# Side-chain swaps in a minibinder against a peptidyl-prolyl isomerase

The surface of interest on the target, a peptidyl-prolyl cis-trans isomerase, was made mostly of β-strands, with loops and a little helix completing the site. The binder was a helical miniprotein of 64 residues. Every structure and binding outcome described here was computed, and none was measured.

Target sequence: MGKKEYMQANKDWLAEKAKEEGVQALPKGIYYKVLASGANDGKHPTPRSIVTAHYTGWTINGKKFDSSRGGAPAAFRLSDLIEGWIIAMQQMCVGDKWEIYLPAEMGYGKFSQPGIPGGSTLIFEIELLGIA

Starting binder: MNGVRATLEEARNIIESFKLLDRALARGLISEEEFDELFRLIMGNPGDSEYQLARVREIYRERQ

Predicted starting complex, target first:
């Protein structure tokens, strides 16, 4: 599959995902589905926050490219993360588990990463464990 | 992804450290530069998280 065809397939996949029951919109073409709700206490990360989370990431073909599951969770400064995480996590509360769907522009864009061809829509399952 | 792996105990200590540092910054007790230096130290050394939290508590207490 050529680069243009792959990029279009990823855009089309995301457009179809956006129509699915339970899938909700965020700014900049991000979508999400709530898998479990936590505290629901109105306390959300900001871009300056340190967060702790478990996560798994996939491309649209179902291939896992990264995960914290099976080991220790990860700590992040939110502003250091890909833009899709920055936007989505600011809407989450501790204990939330979301599946998020990021257009390539909100992930790694046109630059290939290990296991992530350039132009990939990204799927993440994120469980937010802590906010500072 | 650009995070650091930390045990549950280390992760709790890191969170508490940054809660205090964020407060210290907001109150003018540390500069943005000091925050960034401590950020790099804490995130680069998760195994030292208990010691680092003790140091952050001391900074917060002493500069009030």
């Amino acid at each position: 599959m050529g680069k243009k065809e792959y990029m279009q397939a990823n855009k089309d996949w995301l457009a179809e995902k956006a129509k699915e029951e339970g899938v909700q919109a965020l700014p900049k073409g991000i979508y999400y589905k709530v898998l479990a709700s936590g505290a629901n206490d109105g306390k959300h990360p900001t871009p300056r926050s340190i967060v702790t989370a478990h996560y798994t990431g996939w491309t649209i073909n179902g291939k896992k490219f990264d995960s914290s599951r099976g080991g220790a969770p990860a700590a992040f400064r939110l502003s250091d993360l890909i833009e899709g995480w920055i936007i989505a996590m600011q809407q989450m509360c501790v204990g939330d588990k979301w599946e998020i769907y990021l257009p390539a522009e909100m992930g790694y864009g046109k630059f290939s990463q290990p296991g992530i061809p350039g132009g990939s829509t990204l799927i993440f399952e994120i469980e937010l464990l802590g906010i500072a | 992804m650009n995070g650091v792996r930390a045990t549950l105990e280390e992760a709790r200590n890191i969170i508490e450290s940054f809660k205090l540092l964020d407060r210290a910054l907001a109150r003018g007790l540390i500069s943005e530069e000091e925050f960034d230096e401590l950020f790099r130290l804490i995130m680069g050394n998760p195994g030292d998280s208990e010691y680092q939290l003790a140091r952050v508590r001391e900074i917060y207490r002493e500069r009030q």

Each mutant was made from the best design so far, called the baseline, and compared with it. Residues belong to the binder unless marked as the target's. The first baseline was the starting design, which could not be placed on the target with confidence.

## E32Q

After E32Q, the binder was predicted to bind more loosely. The swap removed a negative charge from helix 2 while keeping the side chain's size. Neither version had a reliable pose, so no contact explained the loss, and the swap was dropped.

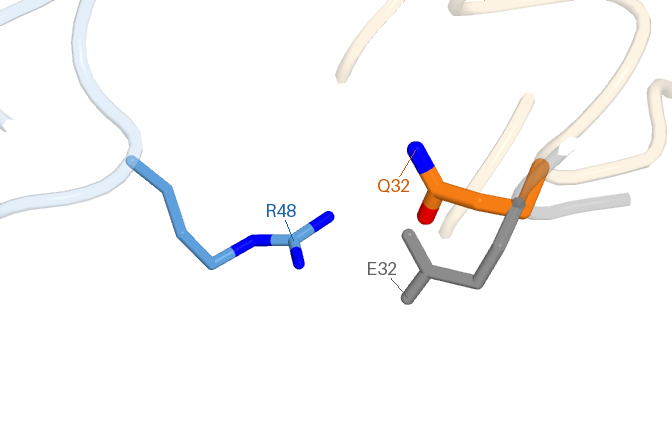
E32Q near target R48, with the old side chain in gray, the new one in orange and the target residue in blue. These views use one predicted model apiece and draw its polar contacts as dashes; some don't hold up in repeat predictions, and the text doesn't count them.

## F18Y, E32R and F35L

This mutant showed a loss in computed affinity and was set aside. It added a hydroxyl to a ring in helix 1, and in helix 2 reversed a charge and replaced a ring with leucine. Its placement remained uncertain, and no single swap could be blamed.

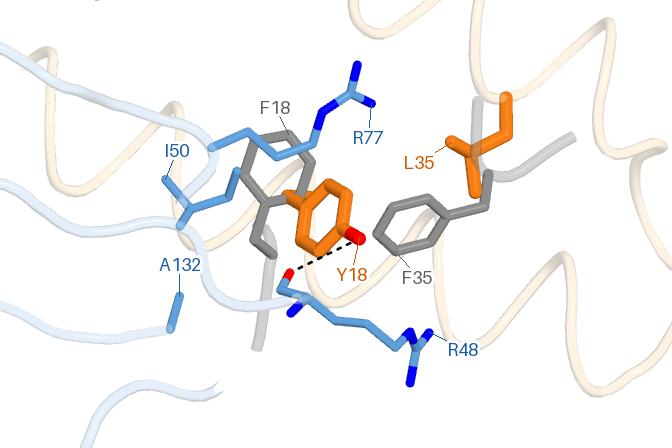
F18Y and F35L with target R48, I50, R77 and A132.

## R5H

One would expect the R5H mutant to bind more weakly than the baseline. A long, positive side chain in the N-terminal loop became a shorter, mostly neutral ring. Without a trustworthy pose for either, the cause stayed open, and arginine was retained.

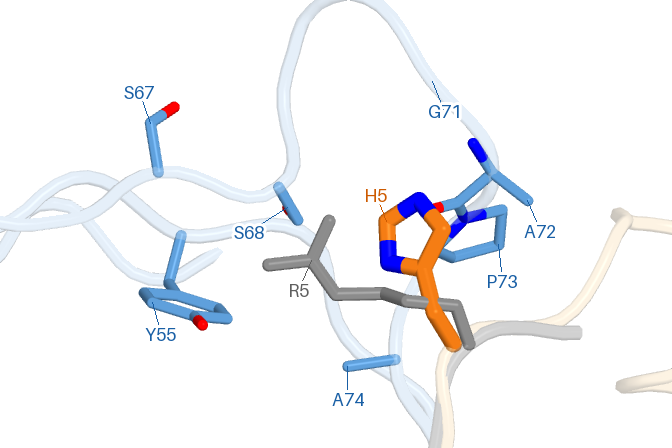
R5H among target residues including S67, S68, A72 and A74.

## N2E, L8R and F39R

The predicted affinity of this mutant sank below the baseline, and it was discarded. The loop gained an acid, and each helix traded a hydrophobic residue for arginine. Losing nonpolar surface may have hurt, but there were no dependable contacts to support that reading.

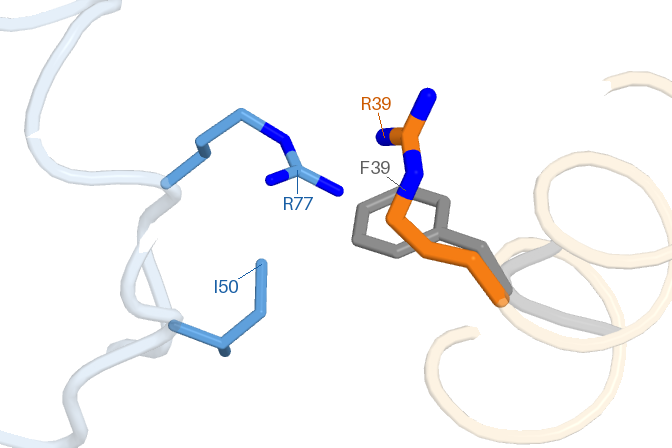
F39R beside target I50 and R77, with the old binder laid onto the new pose.

## L8Y

L8Y produced roughly equivalent modelled binding. The mutant did settle into a defined pose, in which this helix 1 tyrosine hydrogen-bonded to target H54 and lay against target H54 and P73. Tyrosine suits such a spot, offering a ring to the proline and a polar group to the histidine. Those contacts brought no clear advantage, however, so the starting design remained the baseline.

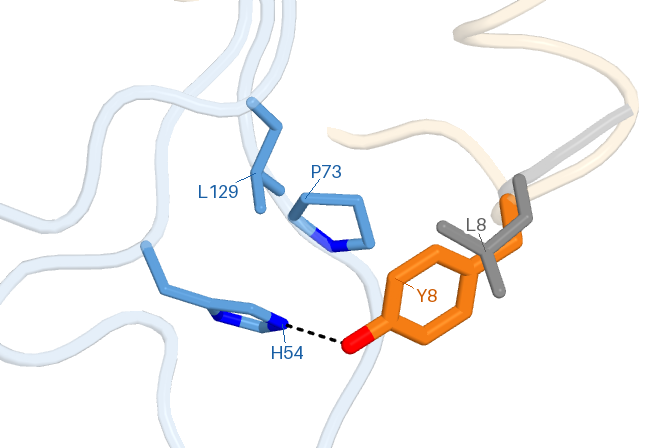
L8Y with target H54, P73 and L129.

## V4I, A6S and E32K

Computed affinity after these swaps stood below that of the baseline, and none was kept. The loop gained a little bulk and a hydroxyl, while the charge at position 32 was reversed. The binder's position was too uncertain to show what mattered.

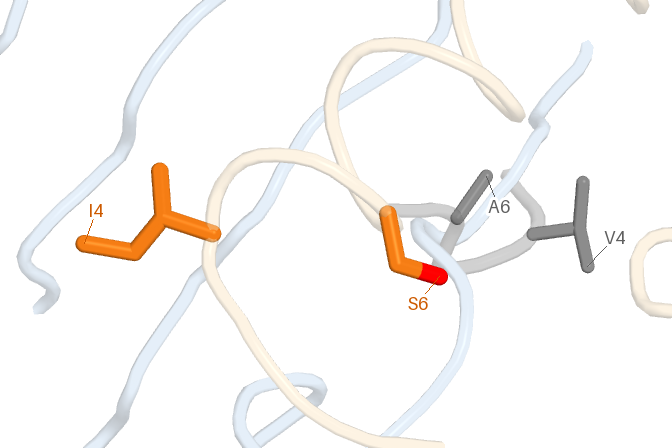
V4I and A6S, with the old binder laid onto the new pose and no target residue close enough to draw.

## I14F, K19R and E32D

With these swaps, the binder was predicted to hold the target more loosely. K19R in helix 1 and E32D in helix 2 preserved charge, whereas I14F put a bulky ring into helix 1. No credible pose emerged to explain the result, and the baseline stood.

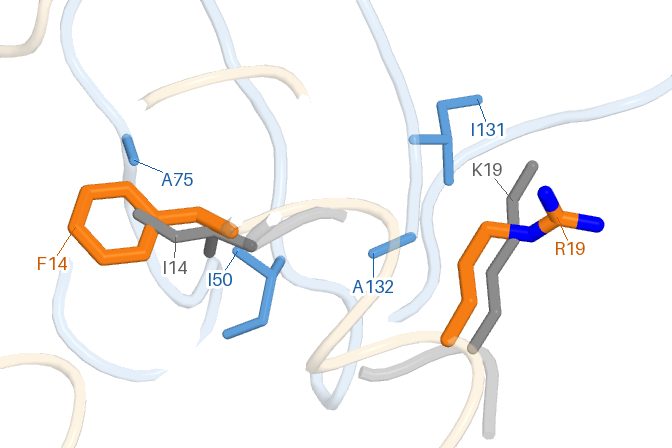
K19R and I14F with target I50, A75, I131 and A132.

## R12E and S31T

This pair brought a gain in predicted affinity and became the new baseline. The binder now took a defined position, yet neither E12 in helix 1 nor T31 in the loop before helix 2 touched the target consistently. The benefit was presumably indirect, perhaps through overall charge or the binder's own fold, and could not be assigned to either swap alone.

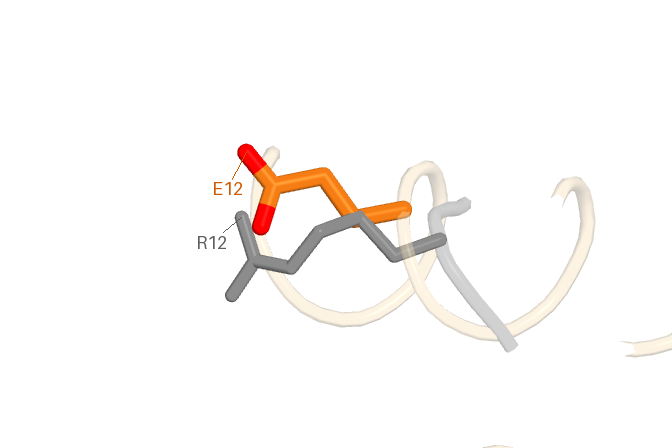
R12E, with no target residue near enough to be shown.

## L8V, A11N and E32M

One would expect this mutant to bind far more weakly than the new baseline. In helix 1, L8 had rested against target P73 and A11 against target T52, while E32 had no regular partner on the target. The mutant lost its defined pose and was rejected. Valine may have fallen short of the proline, or asparagine may have crowded a space suited to alanine's methyl group.

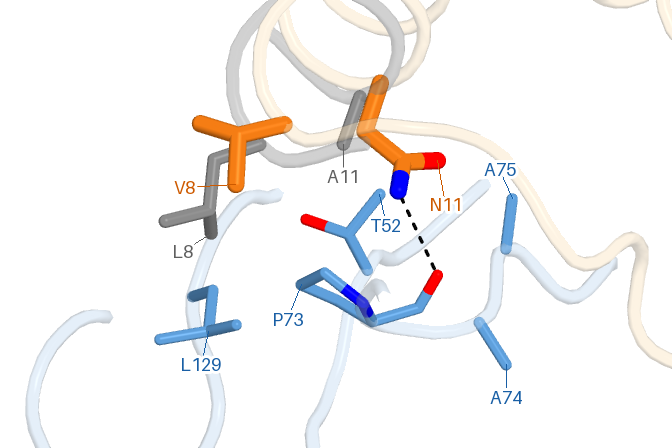
A11N and L8V with target T52, P73, A74, A75 and L129.

## D22F

The D22F mutant's predicted affinity rose far above the baseline. The aspartate in helix 1 had only grazed target A132, whereas phenylalanine lay against both that alanine and target R48. A broad ring can cover a methyl group and the flank of an arginine, which probably made better use of this patch than a short carboxylate had.

Elsewhere, E32 gained a salt bridge to target R48, so the arginine now had both a nonpolar neighbour and a countercharge. D22F was carried forward with R12E and S31T.

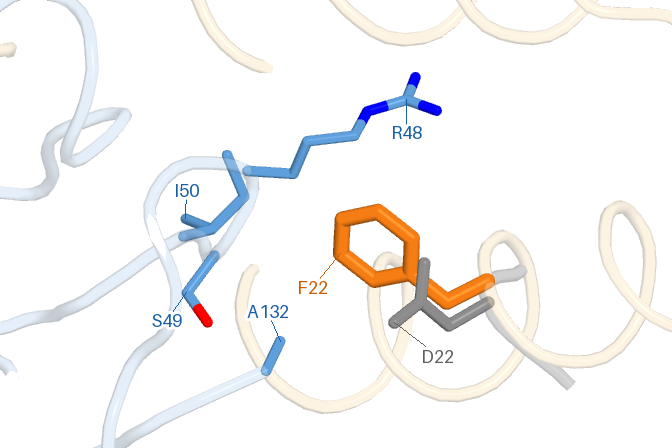
D22F with target R48, S49, I50 and A132.

## L8Y on the D22F background

Made on this baseline, L8Y again produced about the same computed binding. Both leucine and tyrosine leaned on target P73, and tyrosine added the hydrogen bond to target H54. That bond may only have repaid the cost of separating the polar groups from water. The baseline kept its leucine.

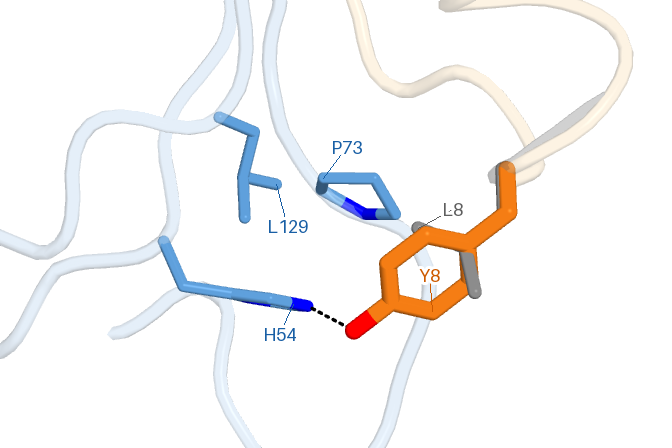
L8Y beside target H54, P73 and L129.

## M43K

Predicted affinity after M43K stood far below that of the baseline. From helix 2, methionine had reached target A75 and F76, and with lysine the binder could no longer be placed reliably. Both side chains are long and flexible, so the likely problem was bringing a charge onto a nonpolar stretch of strand. Methionine stayed.

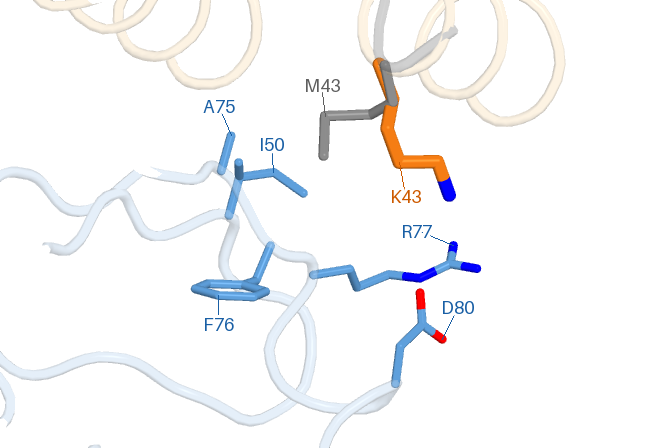
M43K laid onto the earlier design's pose, with target I50, A75, F76, R77 and D80.

## R5P, A6L and F18L

After these swaps, the binder was predicted to bind far more loosely. R5 had formed a salt bridge with target D66, hydrogen-bonded to the backbone of target S67, and stretched along target S68, A72 and A74. A6 had shared a main-chain hydrogen bond with target P73, and F18 had covered target I50.

The mutant had no dependable pose and was dropped. Proline cannot supply arginine's polar interactions and may have bent the loop, although either leucine could also have contributed.

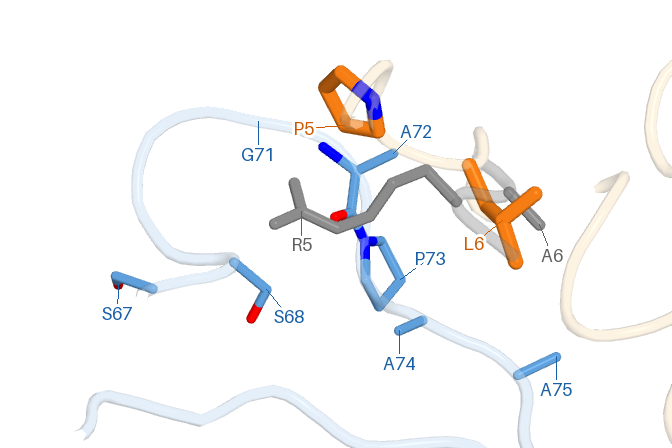
R5P and A6L laid onto the earlier design's pose, with target S67, S68 and G71 through A75.

## G3M, I15F and K19I

This mutant showed a large loss in computed affinity. I15 had nestled among target I50, V51, T52, G130, I131 and A132. K19 had also met target A132, while G3 in the loop only brushed target A75 and F76. With the swaps, the pose became uncertain. A ring at position 15 may have been too large for its seat on the strands, and methionine may have crowded the loop, but neither effect was isolated. The baseline was unchanged.

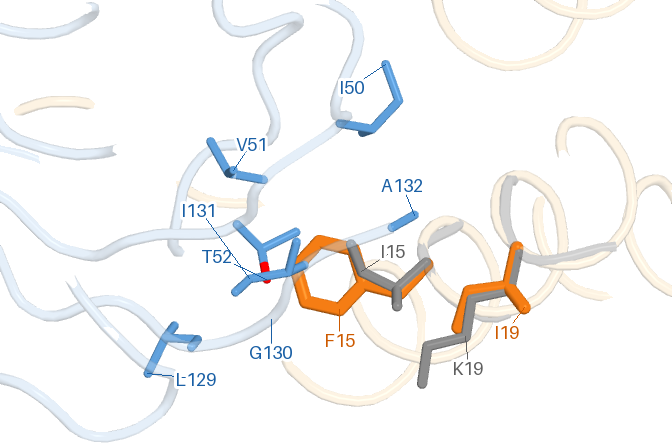
I15F and K19I laid onto the earlier design's pose, with target I50 through T52 and L129 through A132.

## L8M, I14V and F18G

One would expect this mutant to bind much more weakly than the baseline. L8 had contacted target P73, and F18 had sat against target I50, which I14 only skimmed. No reliable placement survived, and the swaps were discarded. F18G was a plausible culprit, since glycine removes the ring and tends to destabilize helices, but it was not tried alone.

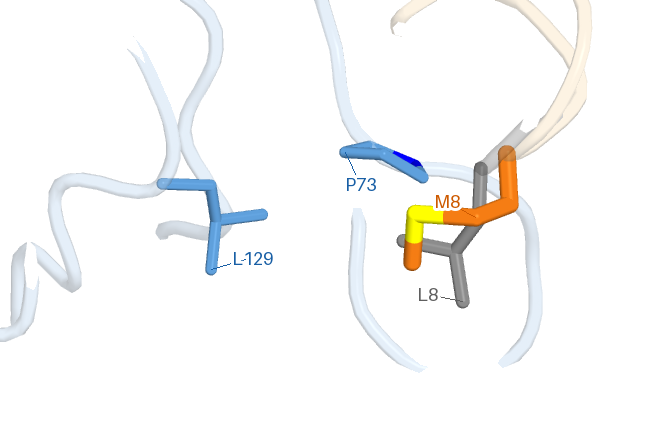
L8M with target P73 and L129.

## L8Y, L20I and R27K

The modelled affinity of this mutant rose above the baseline, and all three helix 1 swaps were carried forward. Y8 preserved the contact with target P73 and added its hydrogen bond to target H54. Positions 20 and 27 made no lasting contact with the target before or after. Because L8Y alone had twice made little difference, the contacts did not explain the gain. The other swaps may have adjusted the helix, independently or together with the tyrosine.

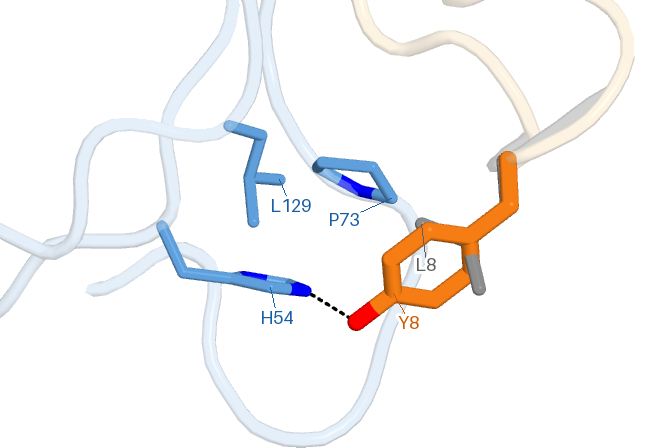
L8Y shown against target H54, P73 and L129.

## R5E, L25Y and M43A

These swaps produced far looser predicted binding and were not kept. In this baseline, R5 hydrogen-bonded to the backbone of target S67 and A72 and lay along target S68 and A74. M43 covered target A75 and F76, and L25 in helix 1 just reached target R48.

The mutant could not be positioned with confidence. Glutamate cannot donate hydrogen bonds as arginine's side chain does, and alanine lacks methionine's reach, so either could have weakened the interface. The new tyrosine may also have played a part.

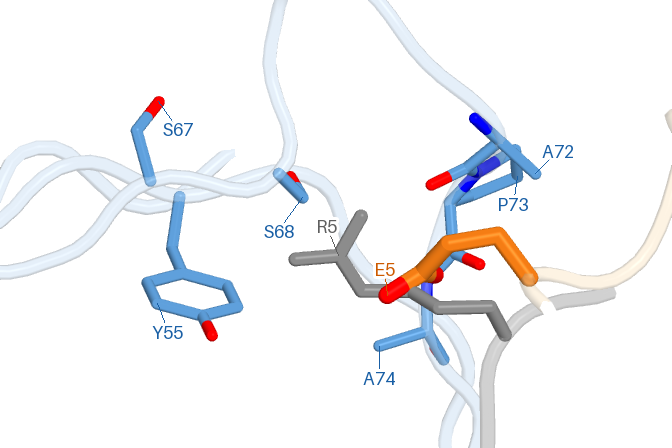
R5E laid onto the earlier design's pose, with target Y55, S67, S68 and A72 through A74.

## M1R and A11P

Computed affinity after this pair stood far below that of the baseline, which was retained. At the tip of the N-terminal loop, M1 had occupied a largely aromatic pocket formed by target Y55, F76, I82, W85 and F124, with its backbone hydrogen-bonded to target D66. A11 had fitted against target T52. The mutant lacked a convincing pose. Arginine's charge probably suited that pocket poorly, and proline may have disrupted helix 1, but their effects could not be separated.

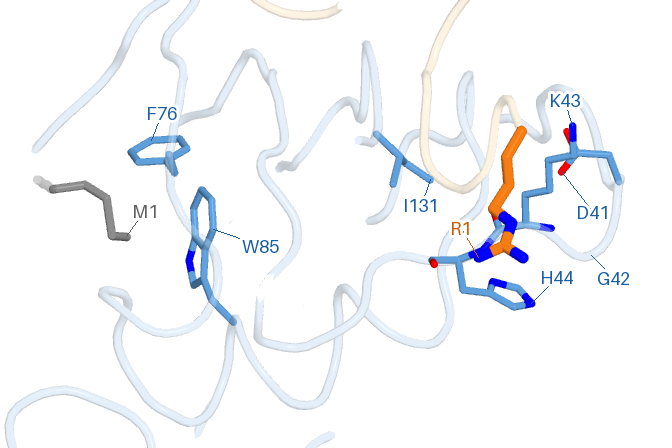
M1R laid onto the earlier design's pose, with target residues including F76, W85 and I131.

## The resulting design

The best design carried L8Y, R12E, L20I, D22F, R27K and S31T. It had a confidently modelled interface and was predicted to bind far more tightly than the start.

Final binder: MNGVRATYEEAENIIESFKILFRALAKGLITEEEFDELFRLIMGNPGDSEYQLARVREIYRERQ

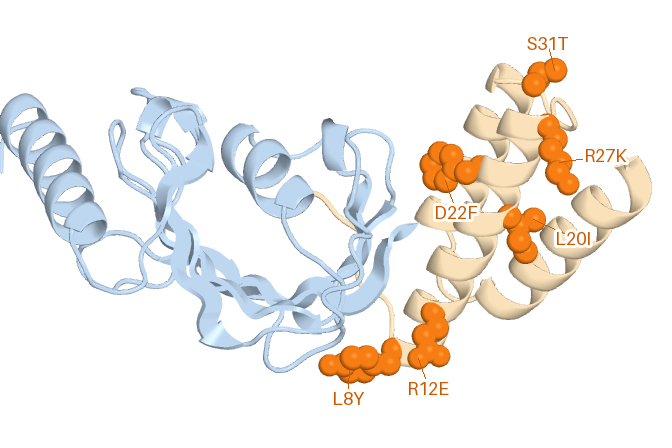
The whole final complex, with the target in pale blue, the binder in pale orange and side chains that differ from the start as orange spheres.

## What this target wants from a binder

The predictions favored an N-terminal loop with a hydrophobic methionine at position 1 for the target's aromatic pocket and an arginine at position 5 to bond with the target's backbone. V4 and A6 added main-chain hydrogen bonds to target A75 and P73, respectively.

Along helix 1, they favored a nonpolar face matched in size to the strands: small A11 against target T52, branched I15 between the target's 50–52 and 130–132 segments, and aromatic F18 over target I50. These preferences rested on contacts and combined swaps. The clearest single gain came from phenylalanine at position 22, against target R48 and A132, accompanied by the salt bridge from E32 to that arginine. Position 8 accepted leucine or tyrosine. On helix 2, F39 lay against target I50 and R77, and nonpolar M43 against target A75 and F76. E12, I20, K27 and T31 arrived in favorable combinations without steadily touching the target.

The predictions argued most directly against lysine at position 43. Less specifically, they disfavored combinations that charged position 1, replaced R5, enlarged A11 or I15, shrank F18 or M43, or put proline or glycine into helix 1.